Mutating a nanobody against nitrogen regulatory protein P-II

The target is nitrogen regulatory protein P-II from Alphaproteobacteria: MKFKFITATINISMVDKVEQRLRKIAAPGLSVSNVQGYGAHKNFFQRDLMTTHARLQIYAPENRVAEIVDAIMDAGGTGSEDDGIVAVSSVDAVYRIGDKKEANAEEF

The starting nanobody, numbered sequentially along its chain: QLQLVESGGGLVQAGGSMRLSCAASGSLTNKSVGWHRQAPGKQRELVAAILYDVTLYDDSVKGRFTISRDNTKNTVYLQMNSLKVEDTAVYYCARYHSGEDGKSYWGQGTQVTVSS

Structure prediction before any mutation:
């Protein structure tokens, strides 16, 4: 079984709801950072075309991807174009720094 | 409480086709659904899913399998073509969690055996 890398850019106001949902499904590790970017809506009368979003990063076994993506979309979505995106990427390998071994996706 | 019942499994020769069905006791409208499989001695793996209007497939089945659903019948389908011996597994239907309980619902599974 392979690891996948799930990254999501969601509205910052929805971070707590999404984190709670991911915790309920026991999603493997989660990293959160604040980011600025622009979305589909632009306001030409304002200097700042950027909106504040949170970036979520999850390394997960492939068999958990559908469940995790569903959780992010359900908890983080309001139907607005400002809701953000979630992307899934392939990962060649994951290594644990602490014990200096390759992580095994089946353990998750 | 939602119940999922898979059907349509059985024995099929390599190169053949089979269609699995998953009947839900409640509405699947606006719900994300999927098929997973577990071969003997292996862990359960994702086969295909419908996340709202988006479909996704494991690379090993892409181009051969098609997931679909009929919301009027509360049923999810998996059309499996060009079957290989490696596709032999118990196939499980899932409705991924929604709401506050965080619970995904799983069927009992249906056996698919592909003979060479």
């Amino acid at each position: 079984m392979k690891f996948k890398f799930i990254t999501a850019t969601i509205n910052i106001s929805m971070v707590d709801k999404v984190e709670q949902r991911l915790r309920k499904i026991a999603a493997p590790g989660l990293s959160v950072s604040n980011v600025q970017g622009y979305g589909a809506h632009k306001n030409f009368f304002q200097r700042d075309l950027m909106t504040t979003h949170a970036r979520l990063q999850i390394y997960a076994p492939e068999n958990r991807v559908a469940e995790i993506v569903d959780a992010i979309m359900d908890a983080g979505g309001t139907g607005s174009e400002d809701d953000g995106i979630v992307a899934v990427s392939s990962v060649d390998a994951v290594y644990r720094i602490g014990d200096k071994k390759e992580a095994n996706a089946e353990e998750f | 409480q939602l119940q999922l019942v898979e059907s349509g499994g059985g024995l099929v020769q390599a190169g053949g086709s089979m269609r699995l069905s998953c009947a839900a006791s409640g509405s699947l409208t606006n719900k994300s659904v999927g098929w997973h499989r577990q071969a003997p001695g292996k862990q359960r793996e994702l086969v295909a899913a419908i996340l709202y209007d988006v479909t996704l497939y494991d690379d090993s089945v892409k181009g051969r399998f098609t997931i679909s659903r009929d919301n009027t019948k509360n049923t999810v389908y998996l059309q499996m073509n060009s079957l290989k011996v490696e596709d032999t597994a118990v196939y499980y239907c899932a409705r991924y969690h929604s709401g506050e309980d965080g619970k995904s619902y799983w069927g009992q599974g249906t056996q698919v055996t592909v003979s060479s």

All structures and binding effects described here are computed predictions, not measurements.

Round 1. Leucine 56 to tyrosine changes a residue in the binder's CDR2 that has no steady contact with the target. The variant scores far below the starting design, which remains the reference, the best design so far. It cannot be placed reliably on the target, so no contacts explain the drop.

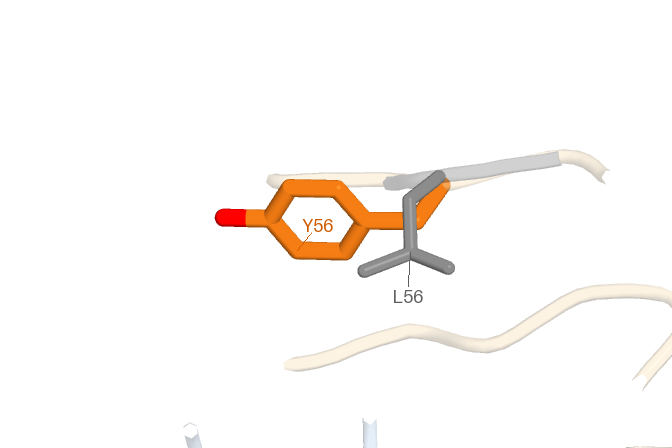
Leucine 56 to tyrosine on the reference pose, with the old side chain gray and the new one orange; target residues, blue in the close-ups, are too distant to appear here. The close-ups each come from a single predicted structure, whose polar contacts are dashed; some don't hold up in repeat predictions, and the text doesn't count them.

Round 2. Leucine 56 to tyrosine is paired with aspartate 58 to threonine. Leu56 has no steady partner, while Asp58 lies near the like-charged Glu62 of the target. The pair is predicted to stabilize the complex, and this variant becomes the reference. Both new residues hydrogen-bond to Glu62, Tyr56 rests against target Val65 and Val88, and binder Ser98 gains a hydrogen bond to target Asp70. Only Thr58 separates this design from that of round 1, which suggests that the tyrosine is accommodated once a neutral donor replaces the repelling charge.

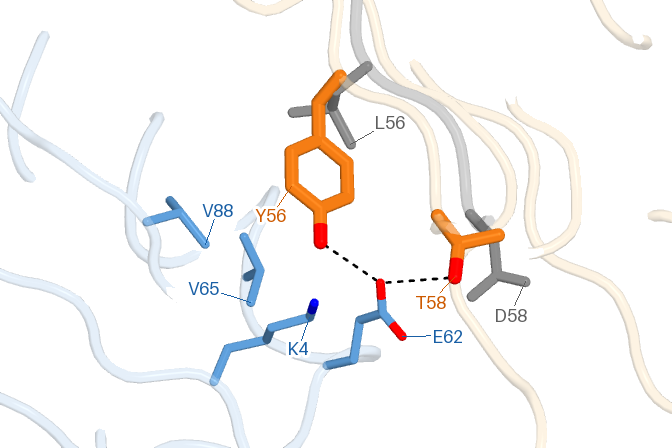
Leucine 56 to tyrosine and aspartate 58 to threonine, with target Lys4, Glu62, Val65 and Val88.

Round 3. Serine 32 to aspartate in CDR1 comes with glycine 99 to alanine in CDR3. Ser32 hydrogen-bonds to target Asp70, and the Gly99 backbone to target Asp74. The result scores far below the reference and is discarded. No dependable binding mode emerges. Repulsion between the new carboxylate and Asp70 is a plausible cause, although losing the flexible glycine may also matter.

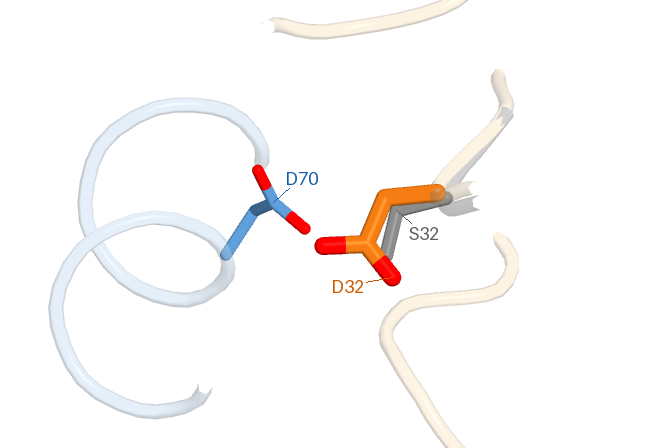
Serine 32 to aspartate, overlaid on the reference pose beside target Asp70.

Round 4. The mutations are leucine 51 to methionine and glycine 102 to methionine. Leu51, in CDR2, lies against target Ala66 and Val69, and Gly102, in CDR3, grazes target Ile25 and Glu67. Predicted stability is about the same, so the reference stands. Met51 keeps the leucine's partners and Met102 reaches target Lys24. Binder Tyr56 adds packing against target Glu62, while binder Ser98 loses its hydrogen bond to target Asp70. The gains and losses may cancel.

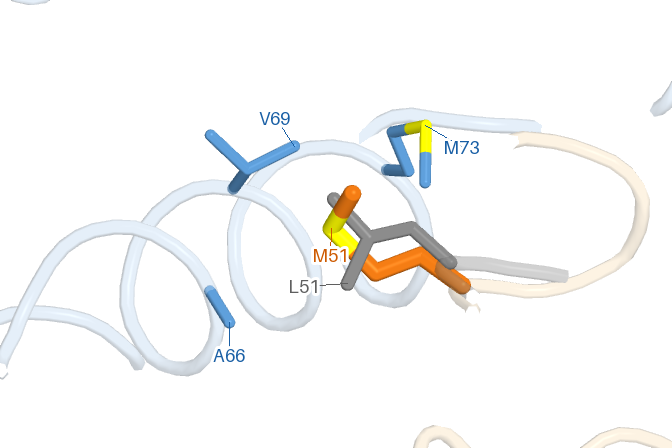
Leucine 51 to methionine, with target Ala66, Val69 and Met73.

Round 5. CDR2 receives alanine 49 to arginine, tyrosine 52 to histidine and tyrosine 56 to glutamine. Ala49 brushes target Ala66. Tyr52 lies on target Met73 and Asp74 and hydrogen-bonds to the latter, while Tyr56 engages target Glu62, Val65 and Val88. Together the mutations are predicted to destabilize the complex greatly, and none is kept. The binder's position becomes uncertain. Crowding by arginine and the loss of the tyrosine rings are both possible causes.

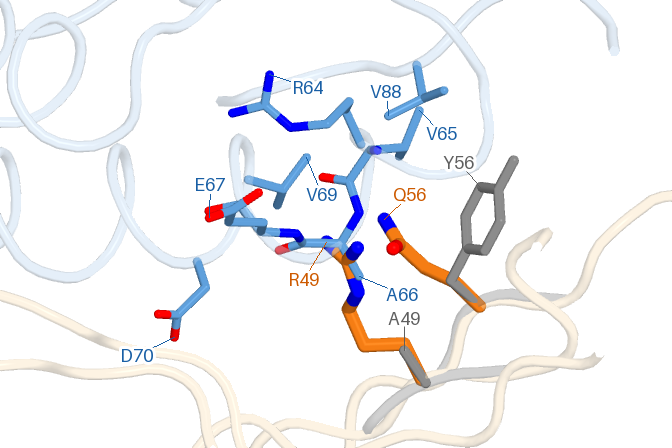
Tyrosine 56 to glutamine and alanine 49 to arginine on the reference pose, with target residues including Val65, Ala66, Val69 and Val88.

Round 6. Tyrosine 52 to glycine is combined with threonine 58 to aspartate. Tyr52 contacts target Met73 and Asp74, and Thr58 hydrogen-bonds to target Glu62. This variant scores far below the reference and is set aside. It has no reliable placement. As in round 1, the binder carries Asp58 alongside Tyr56, so renewed repulsion from Glu62 probably contributes, perhaps with the missing ring at position 52.

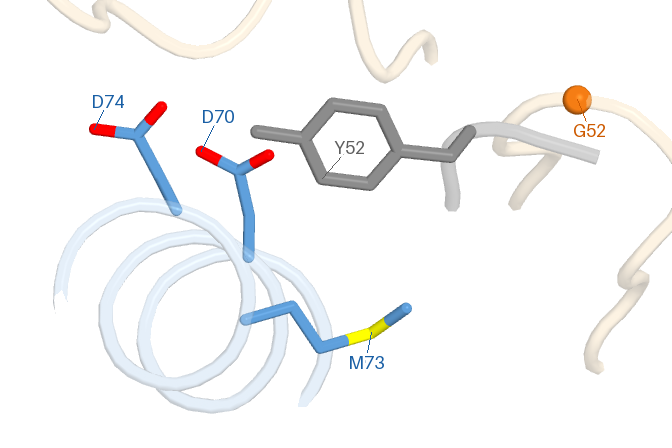
Tyrosine 52 to glycine, overlaid on the reference pose with target Asp70, Met73 and Asp74.

Round 7. Leucine 51 to valine shortens the side chain that meets target Ala66 and Val69. The variant scores above the reference and replaces it. Val51 retains those partners and also meets target Asp70. Elsewhere, binder Tyr56 settles against target Glu62 and binder Ser98 gives up its hydrogen bond to Asp70. These side effects also appear in round 4 without benefit, so the likelier explanation is that a compact, branched residue fits the target helix more closely.

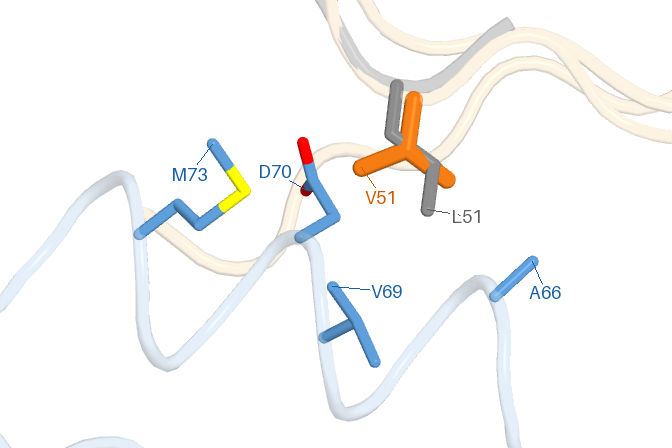
Leucine 51 to valine, with target Ala66, Val69, Asp70 and Met73.

Round 8. Tyrosine 52 to glycine is now made alone, at a residue that covers target Met73 and hydrogen-bonds to target Asp74. It is predicted to destabilize the complex, and the tyrosine stays. Gly52 makes no steady contact, so the cost probably reflects the lost ring and hydroxyl. The drop is smaller than in round 6, consistent with a further penalty from binder Asp58 there, though the designs also differ at position 51.

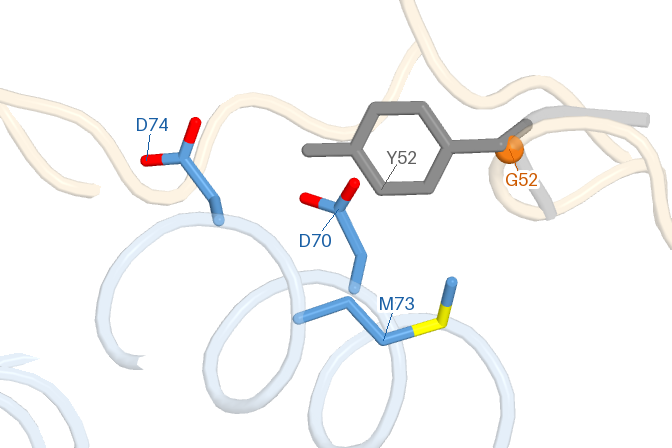
Tyrosine 52 to glycine, with target Asp70, Met73 and Asp74.

Round 9. Glutamate 100 to aspartate alters a CDR3 residue whose backbone hydrogen-bonds to target Lys24. The variant scores about level with the reference and is not adopted. Asp100 makes the same bond, presumably because a main-chain interaction depends little on the length of the acidic side chain.

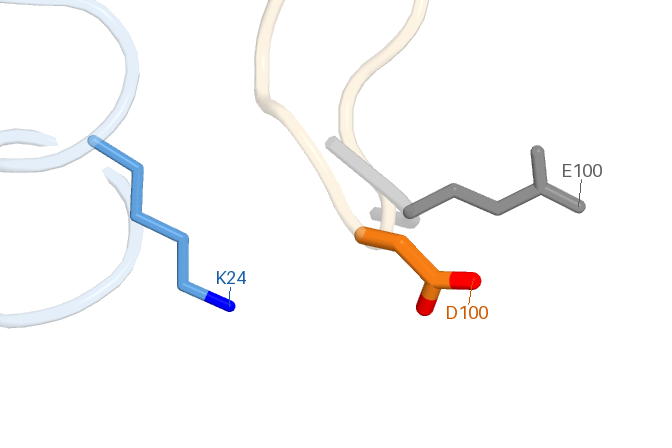
Glutamate 100 to aspartate, with target Lys24.

Round 10. Tyrosine 96 to asparagine replaces a CDR3 ring that spans target Ala66, Glu67 and Asp70. A large destabilization is predicted, and the reference is retained. Asn96 only skims Glu67, and the binder shifts. Its Ser32 gains contact with Ala66 and a backbone hydrogen bond to Asp70, and its Tyr52 reaches target Val69. In the binder's framework, however, His36 leaves target Asn63 and Gln43 leaves target Met1 and Glu106. The ring appears to set the orientation of the whole nanobody.

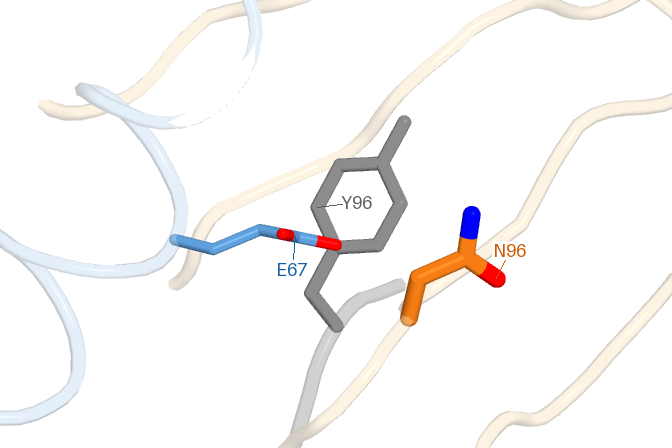
Tyrosine 96 to asparagine beside target Glu67, with the reference binder overlaid on the new pose.

Round 11. Valine 51 to tryptophan, serine 98 to methionine and aspartate 101 to tyrosine are made together. Val51 sits against target Ala66, Val69 and Asp70. Ser98 contacts target Ala71 and makes a backbone hydrogen bond to target Arg21, while Asp101 lightly touches target Lys24. The design scores far below the reference and is dropped. No convincing complex is modelled. Every replacement is larger, which suggests crowding, but none can be blamed individually.

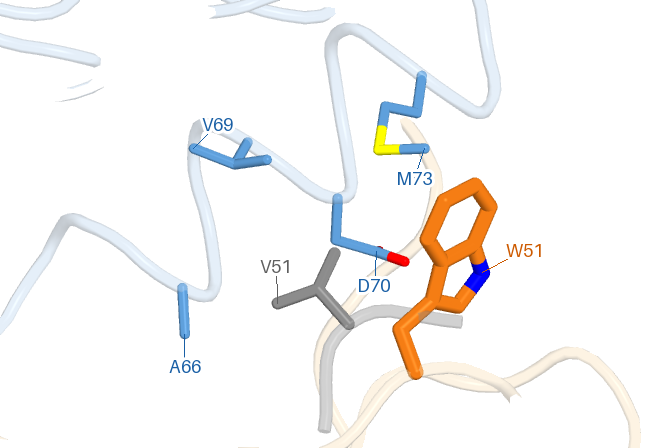
Valine 51 to tryptophan on the reference pose, with target Ala66, Val69, Asp70 and Met73.

Round 12. Glycine 99 to isoleucine adds a side chain where CDR3 makes only glancing contact with target Arg21 and Asp74. It is predicted to destabilize the complex severely, so the glycine remains. Ile99 leans on Arg21, but binder Tyr96 loses contact with target Asp70. The loop may need glycine's small size or backbone freedom, a reading compatible with the alanine variant of round 3.

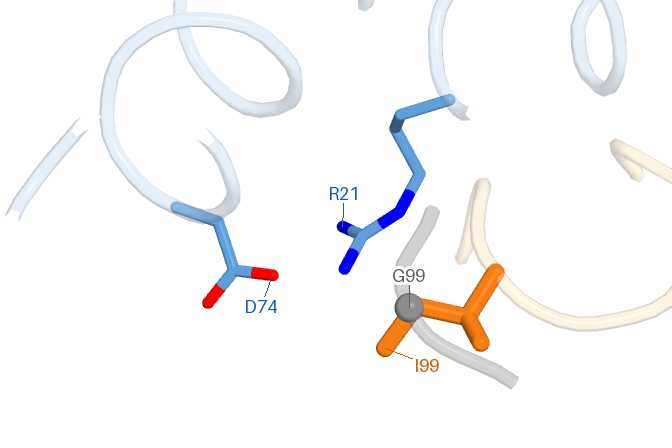
Glycine 99 to isoleucine, with target Arg21 and Asp74.

Round 13. The mutations are threonine 29 to isoleucine in CDR1, valine 54 to glycine in CDR2 and serine 104 to threonine in CDR3. Thr29 and Val54 have no steady target contact, and Ser104 just reaches target Glu67. The combination scores above the reference, and all three are carried forward. Contacts at these positions are unchanged and do not explain the gain. An effect on loop shape is possible, but no single mutation can take the credit.

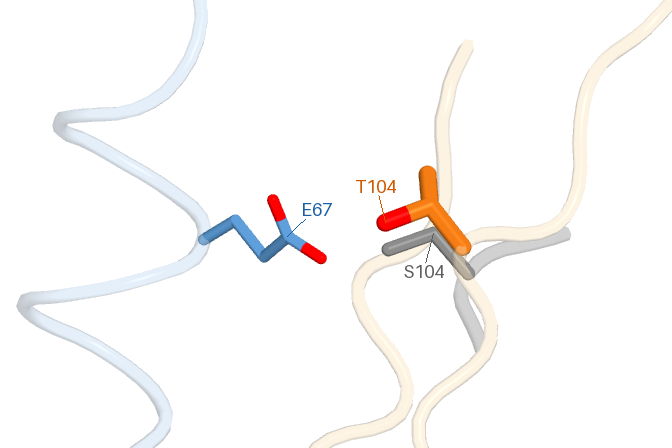
Serine 104 to threonine, with target Glu67.

Round 14. Tyrosine 52 to lysine and tyrosine 56 to proline accompany serine 98 to isoleucine. Tyr52 engages target Met73 and Asp74, and Tyr56 engages target Glu62 and Val65. Ser98 now hydrogen-bonds to both the side chain and the backbone of target Asp70 and touches target Ala71. The variant scores far below the reference and is not kept. Its placement is unresolved. The combined loss of hydroxyl groups facing the target's acids is a likely cause, and proline may also distort CDR2.

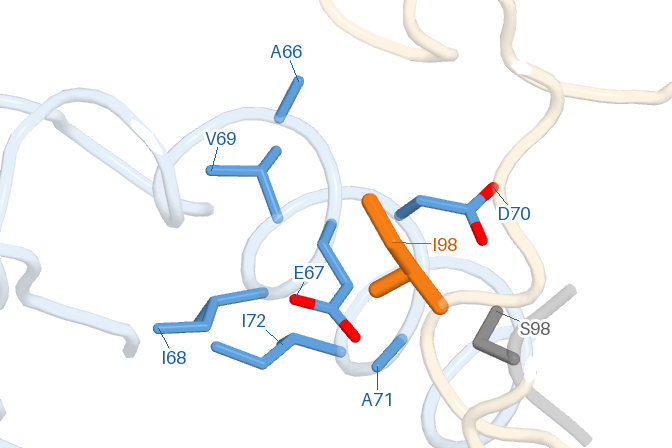
Serine 98 to isoleucine on the reference pose, with target Ala66 through Ile72.

Round 15. Alanine 49 to isoleucine is paired with glutamate 100 to tryptophan. Ala49 makes marginal contact with target Ala66, and the Glu100 backbone bonds to target Lys24. The pair is predicted to destabilize the complex greatly, leaving the reference in place. No trustworthy arrangement is found. Position 49 may lack room, as round 5 also suggests, or CDR3 may not tolerate a bulky ring in place of the acid.

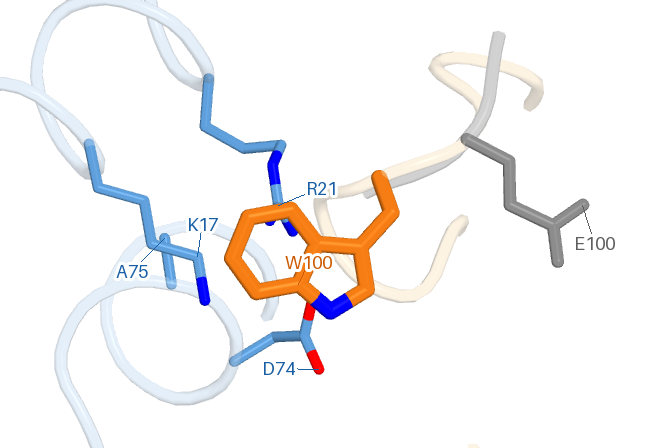
Glutamate 100 to tryptophan on the reference pose, with target Lys17, Arg21, Asp74 and Ala75.

Round 16. Glycine 102 to tyrosine places a ring where the binder grazes target Lys24, Ile25 and Glu67. The variant scores about the same as the reference, which is retained. Tyr102 lies against target Arg21 and Lys24, but binder Glu100 loses its backbone hydrogen bond to Lys24. As with methionine in round 4, added contact here seems to bring no net benefit.

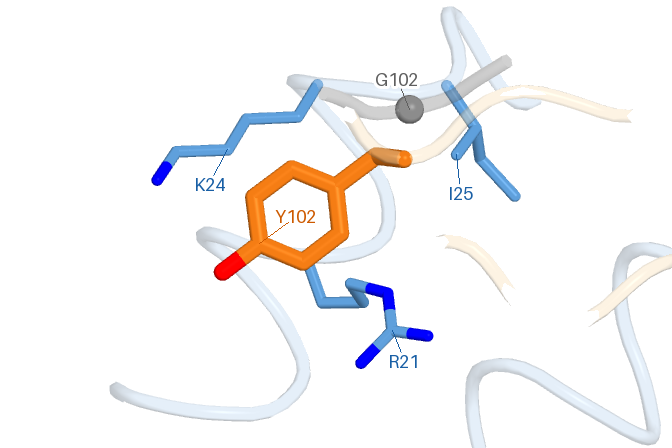
Glycine 102 to tyrosine, with target Arg21, Lys24 and Ile25.

The best design overall is that of round 13, which scores far above the start. It carries the new residues Ile29, Val51, Gly54, Tyr56, Thr58 and Thr104, and its interface is predicted with confidence.

Its sequence is: QLQLVESGGGLVQAGGSMRLSCAASGSLINKSVGWHRQAPGKQRELVAAIVYDGTYYTDSVKGRFTISRDNTKNTVYLQMNSLKVEDTAVYYCARYHSGEDGKTYWGQGTQVTVSS

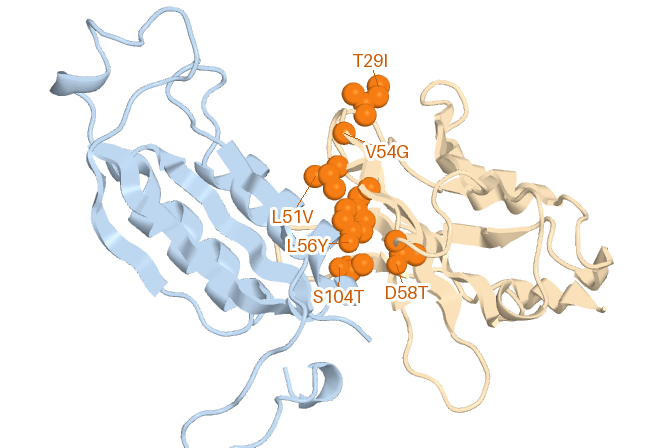
The final complex, with the target pale blue, the binder pale orange and the side chains that differ from the start as orange spheres.

Against this target, the predictions favor a binder that covers the helical stretch from Glu62 to Asp74 and offers neutral hydrogen-bond donors to its acids. Binder Tyr56 and Thr58 serve target Glu62, binder Ser32 and Ser98 serve target Asp70, and binder Tyr52 serves target Asp74. For packing, they favor a compact valine at binder position 51 and aromatic rings at 52 and 96, each supported by a single mutation. The binder's framework completes the modelled interface: His36 and Arg44 meet target Asn63, Gln43 meets target Met1 and Glu106, Leu46 meets target Ala66, and Asp59 forms a salt bridge with target Lys2.

In the binder, the predictions disfavor aspartate at 58, removal of the ring at 52 or 96, and a bulky replacement for Gly99. On the weaker evidence of combined mutations, they also disfavor an acid at 32 and large residues at 49 and 98. Shortening the acid at 100 or enlarging residue 102 is tolerated, with no predicted gain.